# Mutating an antibody Fv against aspartyl-tRNA synthetase

The target was aspartyl-tRNA synthetase from Paracoccaceae, possibly a single domain of it.

Target sequence: MPRYVSLKGKEGNARRGPGLTHRIDWVFVRAGMPLRITGEYEHWRRIEDAEGAGGWVHFALLSGVRSAQVVVDLAEFHDRPEDDSVVSFKAEKDVIGWIQECAPDWCRLSIDGEKGWVRKTALWGVDPGEIVE

Starting heavy (HC) and light (LC) chains, each numbered sequentially: VH: DVQLQESGPSLVKPSQTLSLTCSVTGDSITNDDWSWIRKFPGNRLEYMGFVTFSGKIYYNPSLKSRISITRDTSKNQYYLDLNSVTTEDTATYYCANIKDFYWGQGTLVTVSA VL: DIVLTQSPATLSVTPGNSVSLSCRASQSIEKFFHWYQQKSHESPRLLIKYATTRASGIPSRFSGSGSGTDFTLSINSVETEDFGMYFCQQLASSPFTFGGGTKLEIK

The two are predicted to dock like this:
Amino acid sequence: MPRYVSLKGKEGNARRGPGLTHRIDWVFVRAGMPLRITGEYEHWRRIEDAEGAGGWVHFALLSGVRSAQVVVDLAEFHDRPEDDSVVSFKAEKDVIGWIQECAPDWCRLSIDGEKGWVRKTALWGVDPGEIVE
Amino acid sequence: DVQLQESGPSLVKPSQTLSLTCSVTGDSITNDDWSWIRKFPGNRLEYMGFVTFSGKIYYNPSLKSRISITRDTSKNQYYLDLNSVTTEDTATYYCANIKDFYWGQGTLVTVSA
Amino acid sequence: DIVLTQSPATLSVTPGNSVSLSCRASQSIEKFFHWYQQKSHESPRLLIKYATTRASGIPSRFSGSGSGTDFTLSINSVETEDFGMYFCQQLASSPFTFGGGTKLEIK
């Protein structure tokens, strides 16, 4: 049951309950943002974002492609998953990258076509120790 | 980018099982939702069912007792089995993904004695 | 099941003229609604997704409108390659049913 997914497309309505008749509480507007599924009812999924904001979204608005969000002020992305390896680029808080792979403590993300390794402690969207291939 | 290709027999006898394969290239089937749709003579389209990226399966209730959809993530394929077919199951069968709207070419399956 | 009713069943038009195709849903589906074109011996081709968003590569003469239960596909200045079948589909609740189709034919 908890599973990380991403927002398909540019926006998605989040509702108080699992159905079209339920009030829309807000609209998620960051394409590809990571979300965690915390509930399921028919074609509806209860999700939450990195800040714990949540609601029910239609499953068509979610993708199984994995992403992660930077949660530190400035994250350093390396050419190898080692602290003393070369920093290839940096990304600010809330930047979203596509997960290419994850080792126990590091993930390789793609951000605007650039790839680099970053510590999981700088990310939301992947569990500690989780291997992603 | 993404391509879908149906494969399987074009002729099936009544009471047998119709079995089709959809081969997907250009994306992993664990990233999206994948469906089977058929088009009858006379241009009527019927949504048969789908499998989600997490492996949950939904069937059209009209087919529930006869249909099975499965997948093999190592081969990047998903499958349709339709049991106990009759001549009314003669149709062009399509595989399609739900969220990016890619369709296969379709394969005509004729059910005839 | 959510029923989609398309009208008219057949629409005859002279190239250069404009047409509108209708699809009505048996209950509200908001914008979980798509339009497809299908020519003989081809797979369905997505025209409009989520009621109003034109799919990539689709000419601007195609446009979609509506939300809830009533949906319209408009084709301005019909061209000869536009003749064929048009289907609507809902994606709100499984099974993701299709309408019965509208045949667009030369007058």

All structures and binding outcomes here were computed, and none was tested experimentally.

## Trial 1: HC D33G, LC L91V, LC S93T

HC D33 lay against target F59. LC L91 touched target A60 and hydrogen-bonded through its backbone to target H58, while LC S93 grazed target H43.

Predicted binding seemed far weaker than for the parent, here the starting design. No reliable pose emerged. Shortening two contacting side chains may have left gaps, but the mutations were not tested separately.

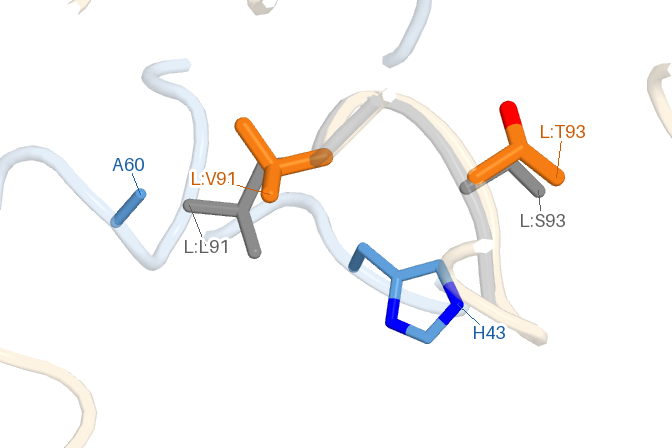
LC L91V and S93T overlaid on the parent's pose near target H43 and A60, with old side chains gray, new ones orange and target residues blue. In every panel, a dashed line is a polar contact in that particular model; the text follows the consensus of the predictions, so the two can differ.

## Trial 2: HC F53L, LC S28Y, LC Y50W

HC F53 rested on target R3, V5 and G64. LC S28 and Y50 only brushed target L20 and A60, respectively.

The variant's modelled hold on the target was about unchanged, and the parent stayed. HC L53 kept only R3, while LC Y28 and W50 packed against L20 and A60. Their larger rings may have offset losses here and at target H43 and L61.

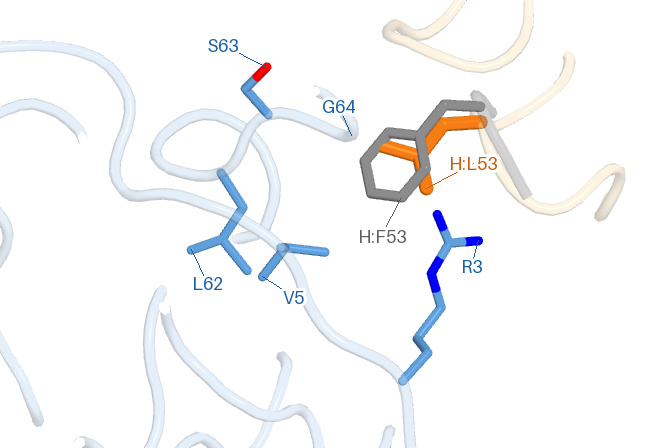
HC F53L with target R3, V5, L62, S63 and G64.

## Trial 3: HC S54G, HC Y58N, LC F32V, LC L91W

HC S54 grazed target R3, and HC Y58 touched target H43 and hydrogen-bonded to the target E42 backbone. LC F32 covered target L20, H58 and L61, near the LC L91 contact with A60.

The predicted outcome was a large loss of affinity, and the variant was dropped. It could not be placed reliably. Removing two contacting rings, or crowding from tryptophan, could have been responsible.

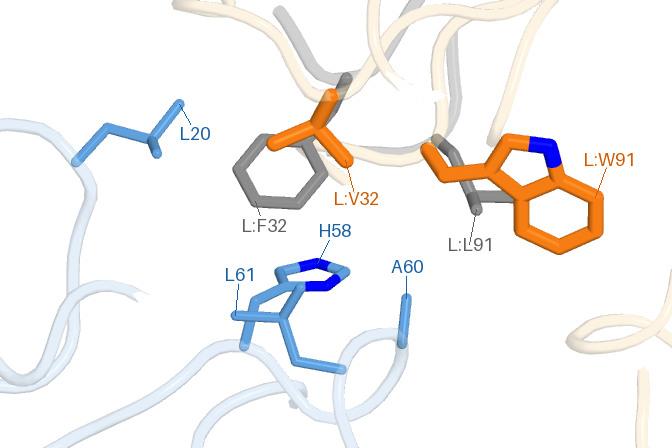
LC F32V and L91W with target L20, H58, A60 and L61.

## Trial 4: HC D33S, HC K99G

HC D33 touched target F59. HC K99, in CDR-H3, lay along target F59, A60 and L62 and hydrogen-bonded to the backbones of F59 and L62.

Computed binding worsened, so the parent remained. The pose was uncertain. Glycine offers neither lysine's long nonpolar stem nor its terminal hydrogen-bond donor, a plausible cost, though D33S may have contributed.

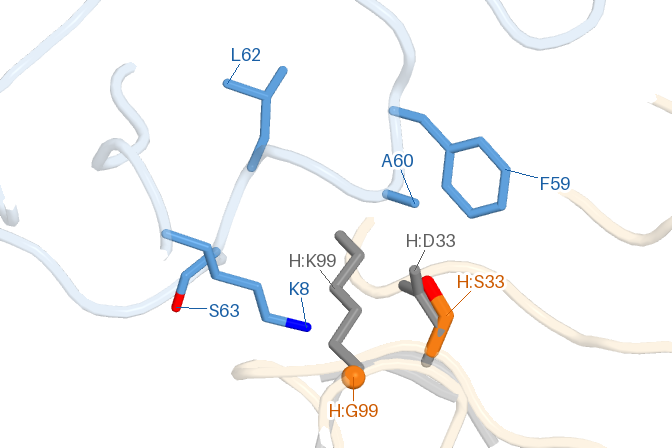
HC K99G and D33S with target K8, F59, A60, L62 and S63.

## Trial 5: HC N31H, HC F53Y, HC F101G, LC I29V

HC N31 touched target V65 and shared a backbone hydrogen bond with target G64. HC F53 met target R3, V5 and G64. HC F101 had no persistent contact, and LC I29 skimmed target L20.

Against the parent, the predicted result was a gain, and this variant became the new parent. HC H31 kept the backbone bond and leaned on G64, while HC Y53 exchanged G64 for target I37. The other two positions remained peripheral. No mutation could be credited individually.

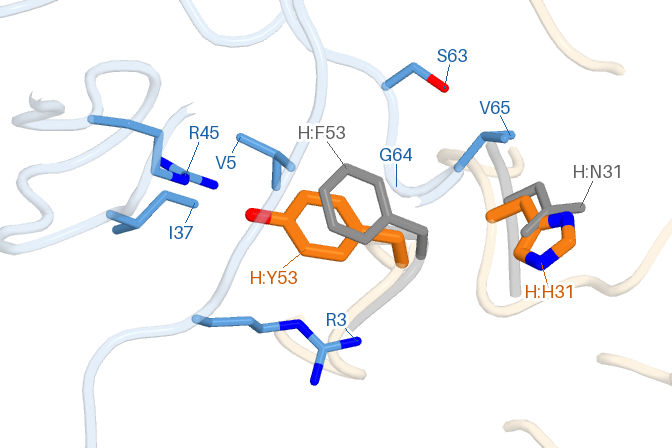
HC F53Y and N31H with target R3, V5, I37, R45, S63, G64 and V65.

## Trial 6: LC S28E, LC S93T

LC S28 and S93 sat at the rim, just reaching target L20 and H43, respectively.

Together, these mutations had little effect on predicted binding and were not kept. Both new residues stayed marginal, probably too loosely engaged for added charge or a methyl group to matter.

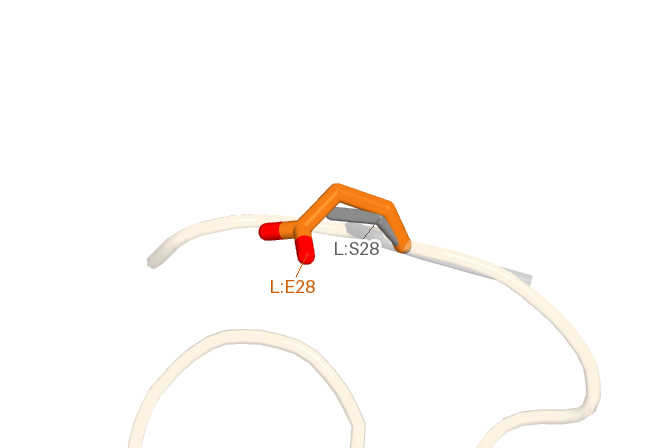
LC S28E, with no target residue near enough to be drawn.

## Trial 7: LC L91I, LC S94R

In CDR-L3, the LC L91 backbone bonded to target H58, and LC S94 brushed target H43.

Modelled binding seemed weaker than the parent's, and the pair was discarded. Yet I91 kept the bond, R94 lay against target E42 and H43, and LC Y50 gained a hydrogen bond to the target A60 backbone. The contacts did not explain the loss, although branching at 91 or bulk at 94 might have strained the loop.

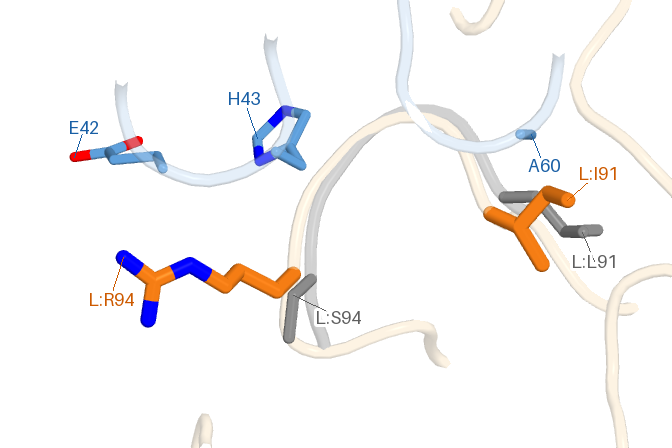
LC L91I and S94R with target E42, H43 and A60.

## Trial 8: HC H31N, HC G101F

These mutations restored two starting residues. HC H31 touched and bonded to target G64, while HC G101 had no lasting contact.

The predicted hold was essentially unchanged, so H31 and G101 stayed. Neither restored residue engaged the target consistently, but contacts appeared elsewhere with target K8, E40 and A60. The gain in trial 5 apparently did not require these two substitutions.

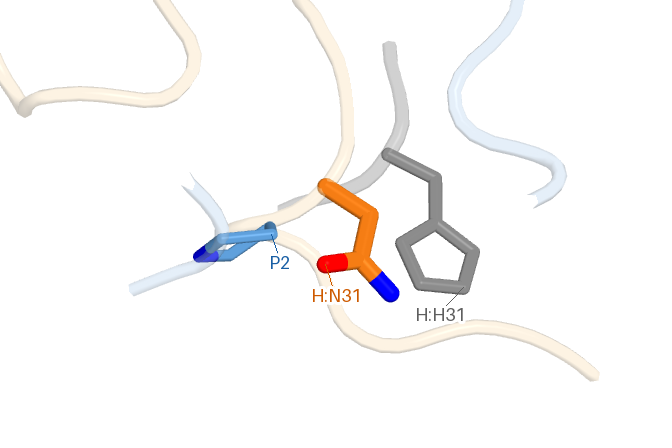
HC H31N near target P2, with the parent overlaid on the new pose.

## Trial 9: LC F32E, LC Y50L, LC S93N

LC F32 covered target L20, H58, A60 and L61. LC Y50 also met A60, and LC S93 grazed target H43.

The prediction was a loss of affinity, leaving the parent in place. E32 only skimmed L20 and H58, L50 lost its contact, and N93 remained marginal. A carboxylate probably suited this largely nonpolar patch poorly, though losing the tyrosine could also have mattered.

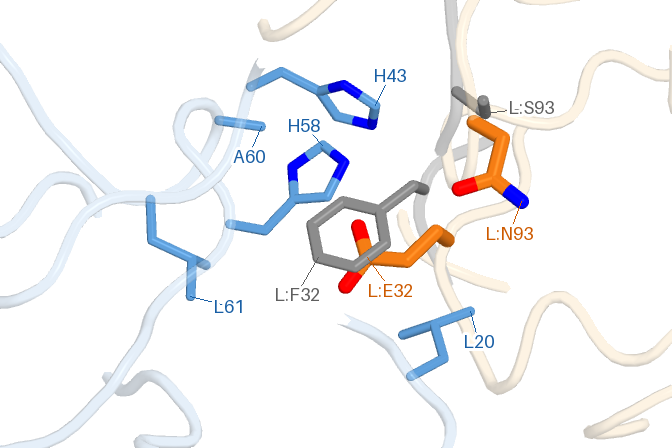
LC F32E and S93N with target L20, H43, H58, A60 and L61.

## Trial 10: HC Y53F, LC L91F, LC S94G

HC Y53 touched target R3, V5 and I37. LC L91 bonded through its backbone to target H58, and LC S94 brushed target H43.

Computed binding improved, and all three mutations entered the parent. HC F53 settled against target V5, L62, S63 and G64. LC F91 kept the H58 bond and added packing against target A60, while the G94 backbone bonded to H43. Hydrogen bonds also formed from HC S54, HC Y58 and LC E30 to target R3, R45 and N13, respectively. Better-seated rings and a more flexible CDR-L3 may have acted together.

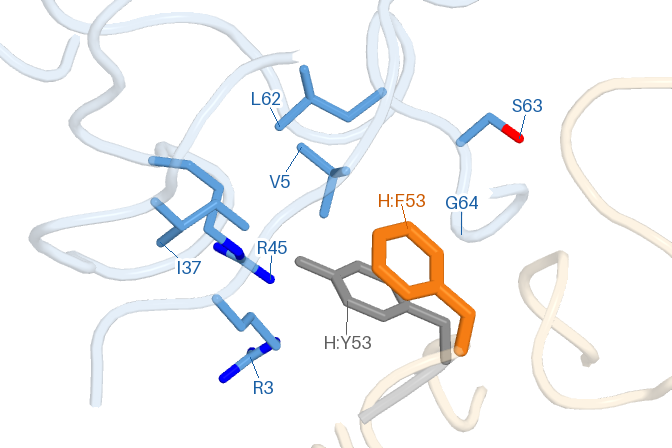
HC Y53F with target R3, V5, I37, R45, L62, S63 and G64.

## Trial 11: HC S54G, HC Y58D, HC D100G, LC F91Q

HC S54 bonded to target R3. HC Y58 touched target E42 and H43 and bonded to R45 and the E42 backbone. HC D100 formed a salt bridge with target K8, and LC F91 engaged target H58 and A60.

Relative to the parent, the predicted outcome was a large loss, and nothing was kept. No dependable pose was found. Several side-chain interactions were removed at once, and HC D58 might also have been repelled by target E40 and E42.

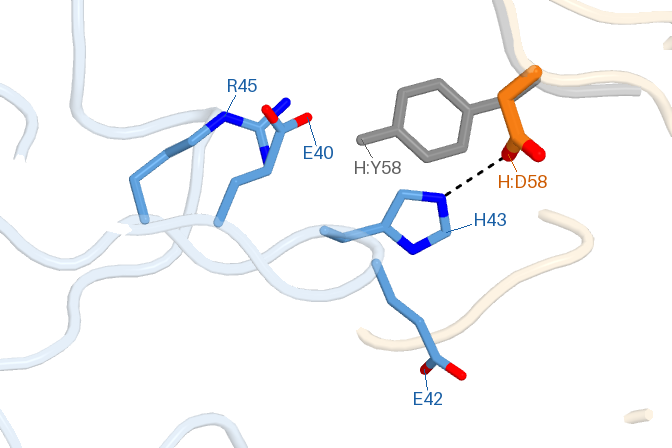
HC Y58D with target E40, E42, H43 and R45.

## Trial 12: HC F53N, HC Y58L

HC F53 lay across target V5 and L62 through G64, while HC Y58 engaged target E42, H43 and R45.

This pair left predicted binding about the same and was not adopted. N53 hydrogen-bonded to target R3, apparently replacing HC S54. L58 kept the packing but not the hydrogen bonds, and the salt bridge from HC K56 to target E40 disappeared. Neither ring seemed indispensable. Since both variants with a small polar residue at HC 58 had fared much worse, nonpolar bulk may have mattered there, though those carried other mutations.

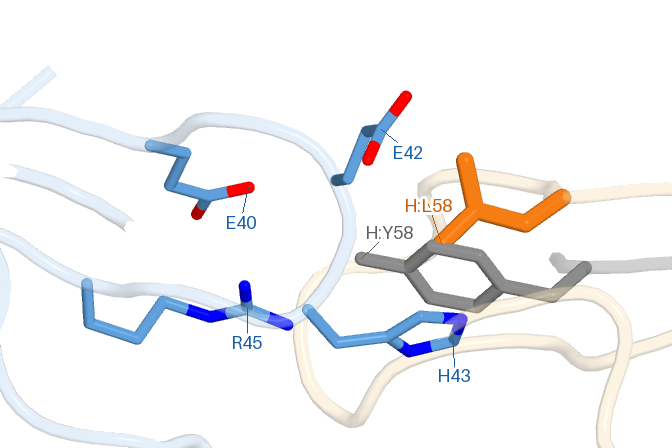
HC Y58L with target E40, E42, H43 and R45.

## Trial 13: HC W34Y, HC I98V

HC W34 made no consistent target contact, and HC I98 rested against target F59.

Predicted binding seemed stronger than the parent's, and both mutations were carried forward. Y34 still made no regular contact, V98 still met F59, and LC F32 lost its packing with target L20. The contacts did not explain the gain; smaller side chains may have let the HC loops settle differently.

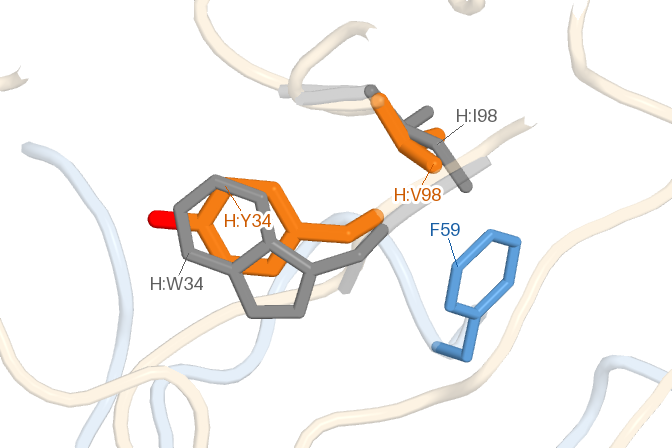
HC I98V and W34Y with target F59.

## Trial 14: HC K56R, LC S28R, LC T53E

HC K56 lay against target E40 and formed a salt bridge with it. LC S28 grazed target L20, and LC T53 had no stable contact.

The modelled hold was about unchanged, so the parent stood. HC R56 preserved both E40 interactions, suggesting that either positive side chain served. The mutated LC positions stayed peripheral, while LC F32 regained L20.

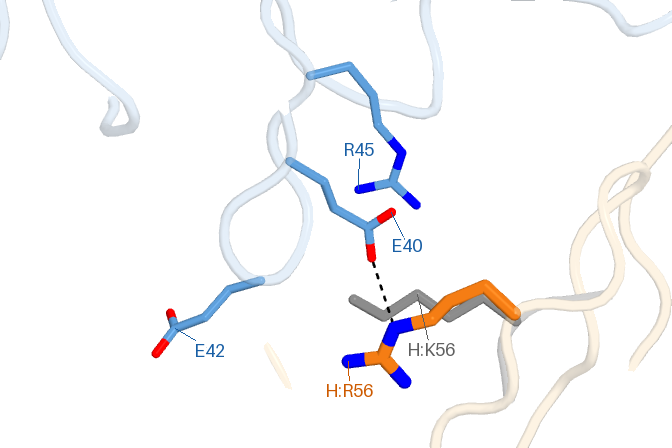
HC K56R with target E40, E42 and R45.

## Trial 15: HC K56R, LC S28R

The same two arginines, without LC T53E, replaced HC K56 at target E40 and LC S28 beside target L20.

The prediction was no appreciable change in affinity, and the parent was retained. HC R56 kept the salt bridge but not the packing. LC R28 bonded to the L20 backbone while approaching target R15, whose like charge may have cancelled any benefit.

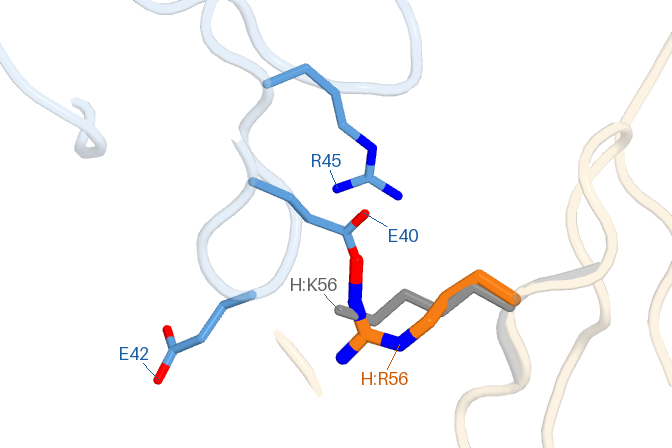
HC K56R near target E40, E42 and R45.

## The final design

The best design came from trial 13, with a confidently modelled interface and far better predicted binding than the start. It carried HC N31H, W34Y, F101G and I98V, and LC I29V, L91F and S94G.

Final sequences: VH: DVQLQESGPSLVKPSQTLSLTCSVTGDSITHDDYSWIRKFPGNRLEYMGFVTFSGKIYYNPSLKSRISITRDTSKNQYYLDLNSVTTEDTATYYCANVKDGYWGQGTLVTVSA VL: DIVLTQSPATLSVTPGNSVSLSCRASQSVEKFFHWYQQKSHESPRLLIKYATTRASGIPSRFSGSGSGTDFTLSINSVETEDFGMYFCQQFASGPFTFGGGTKLEIK

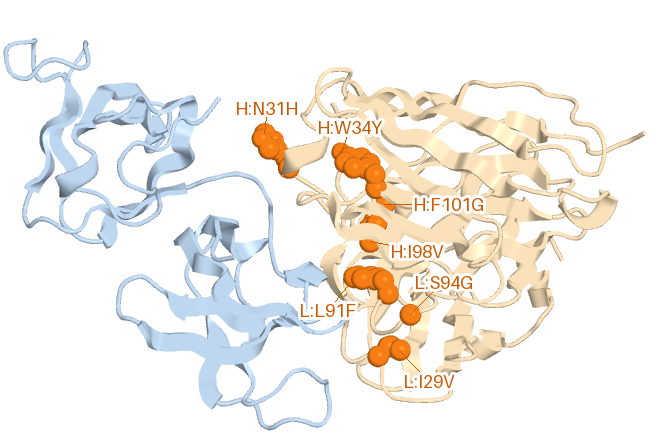
The final complex, with the target pale blue, the binder pale orange and side chains differing from the start as orange spheres.

## What the predictions favor

The predictions favored nonpolar cover for target H43 and H58 through L62. HC F50 and LC F96 met H43 and F59, with HC D33 and V98 also against F59. LC F32, Y50 and F91 surrounded A60, and HC K99 reached the L62 backbone. CDR-L3 backbone bonds to target H58 and H43 accompanied this packing.

Around that core, the favored design used complementary charges: HC D32 and D100 for target K8, LC E30 for target R15, and HC K56 for target E40, where arginine also served. HC 58 appeared to suit tyrosine or leucine, HC 53 tolerated varied chemistry, and changes at LC 28 offered no evident gain.

The predictions discouraged shrinking HC D33 or K99, placing small polar residues at HC 58, removing the LC F32 ring, putting arginine at LC 94, and using valine, isoleucine, tryptophan or glutamine at LC 91. Each warning came from combined mutations, so individual blame remained an inference.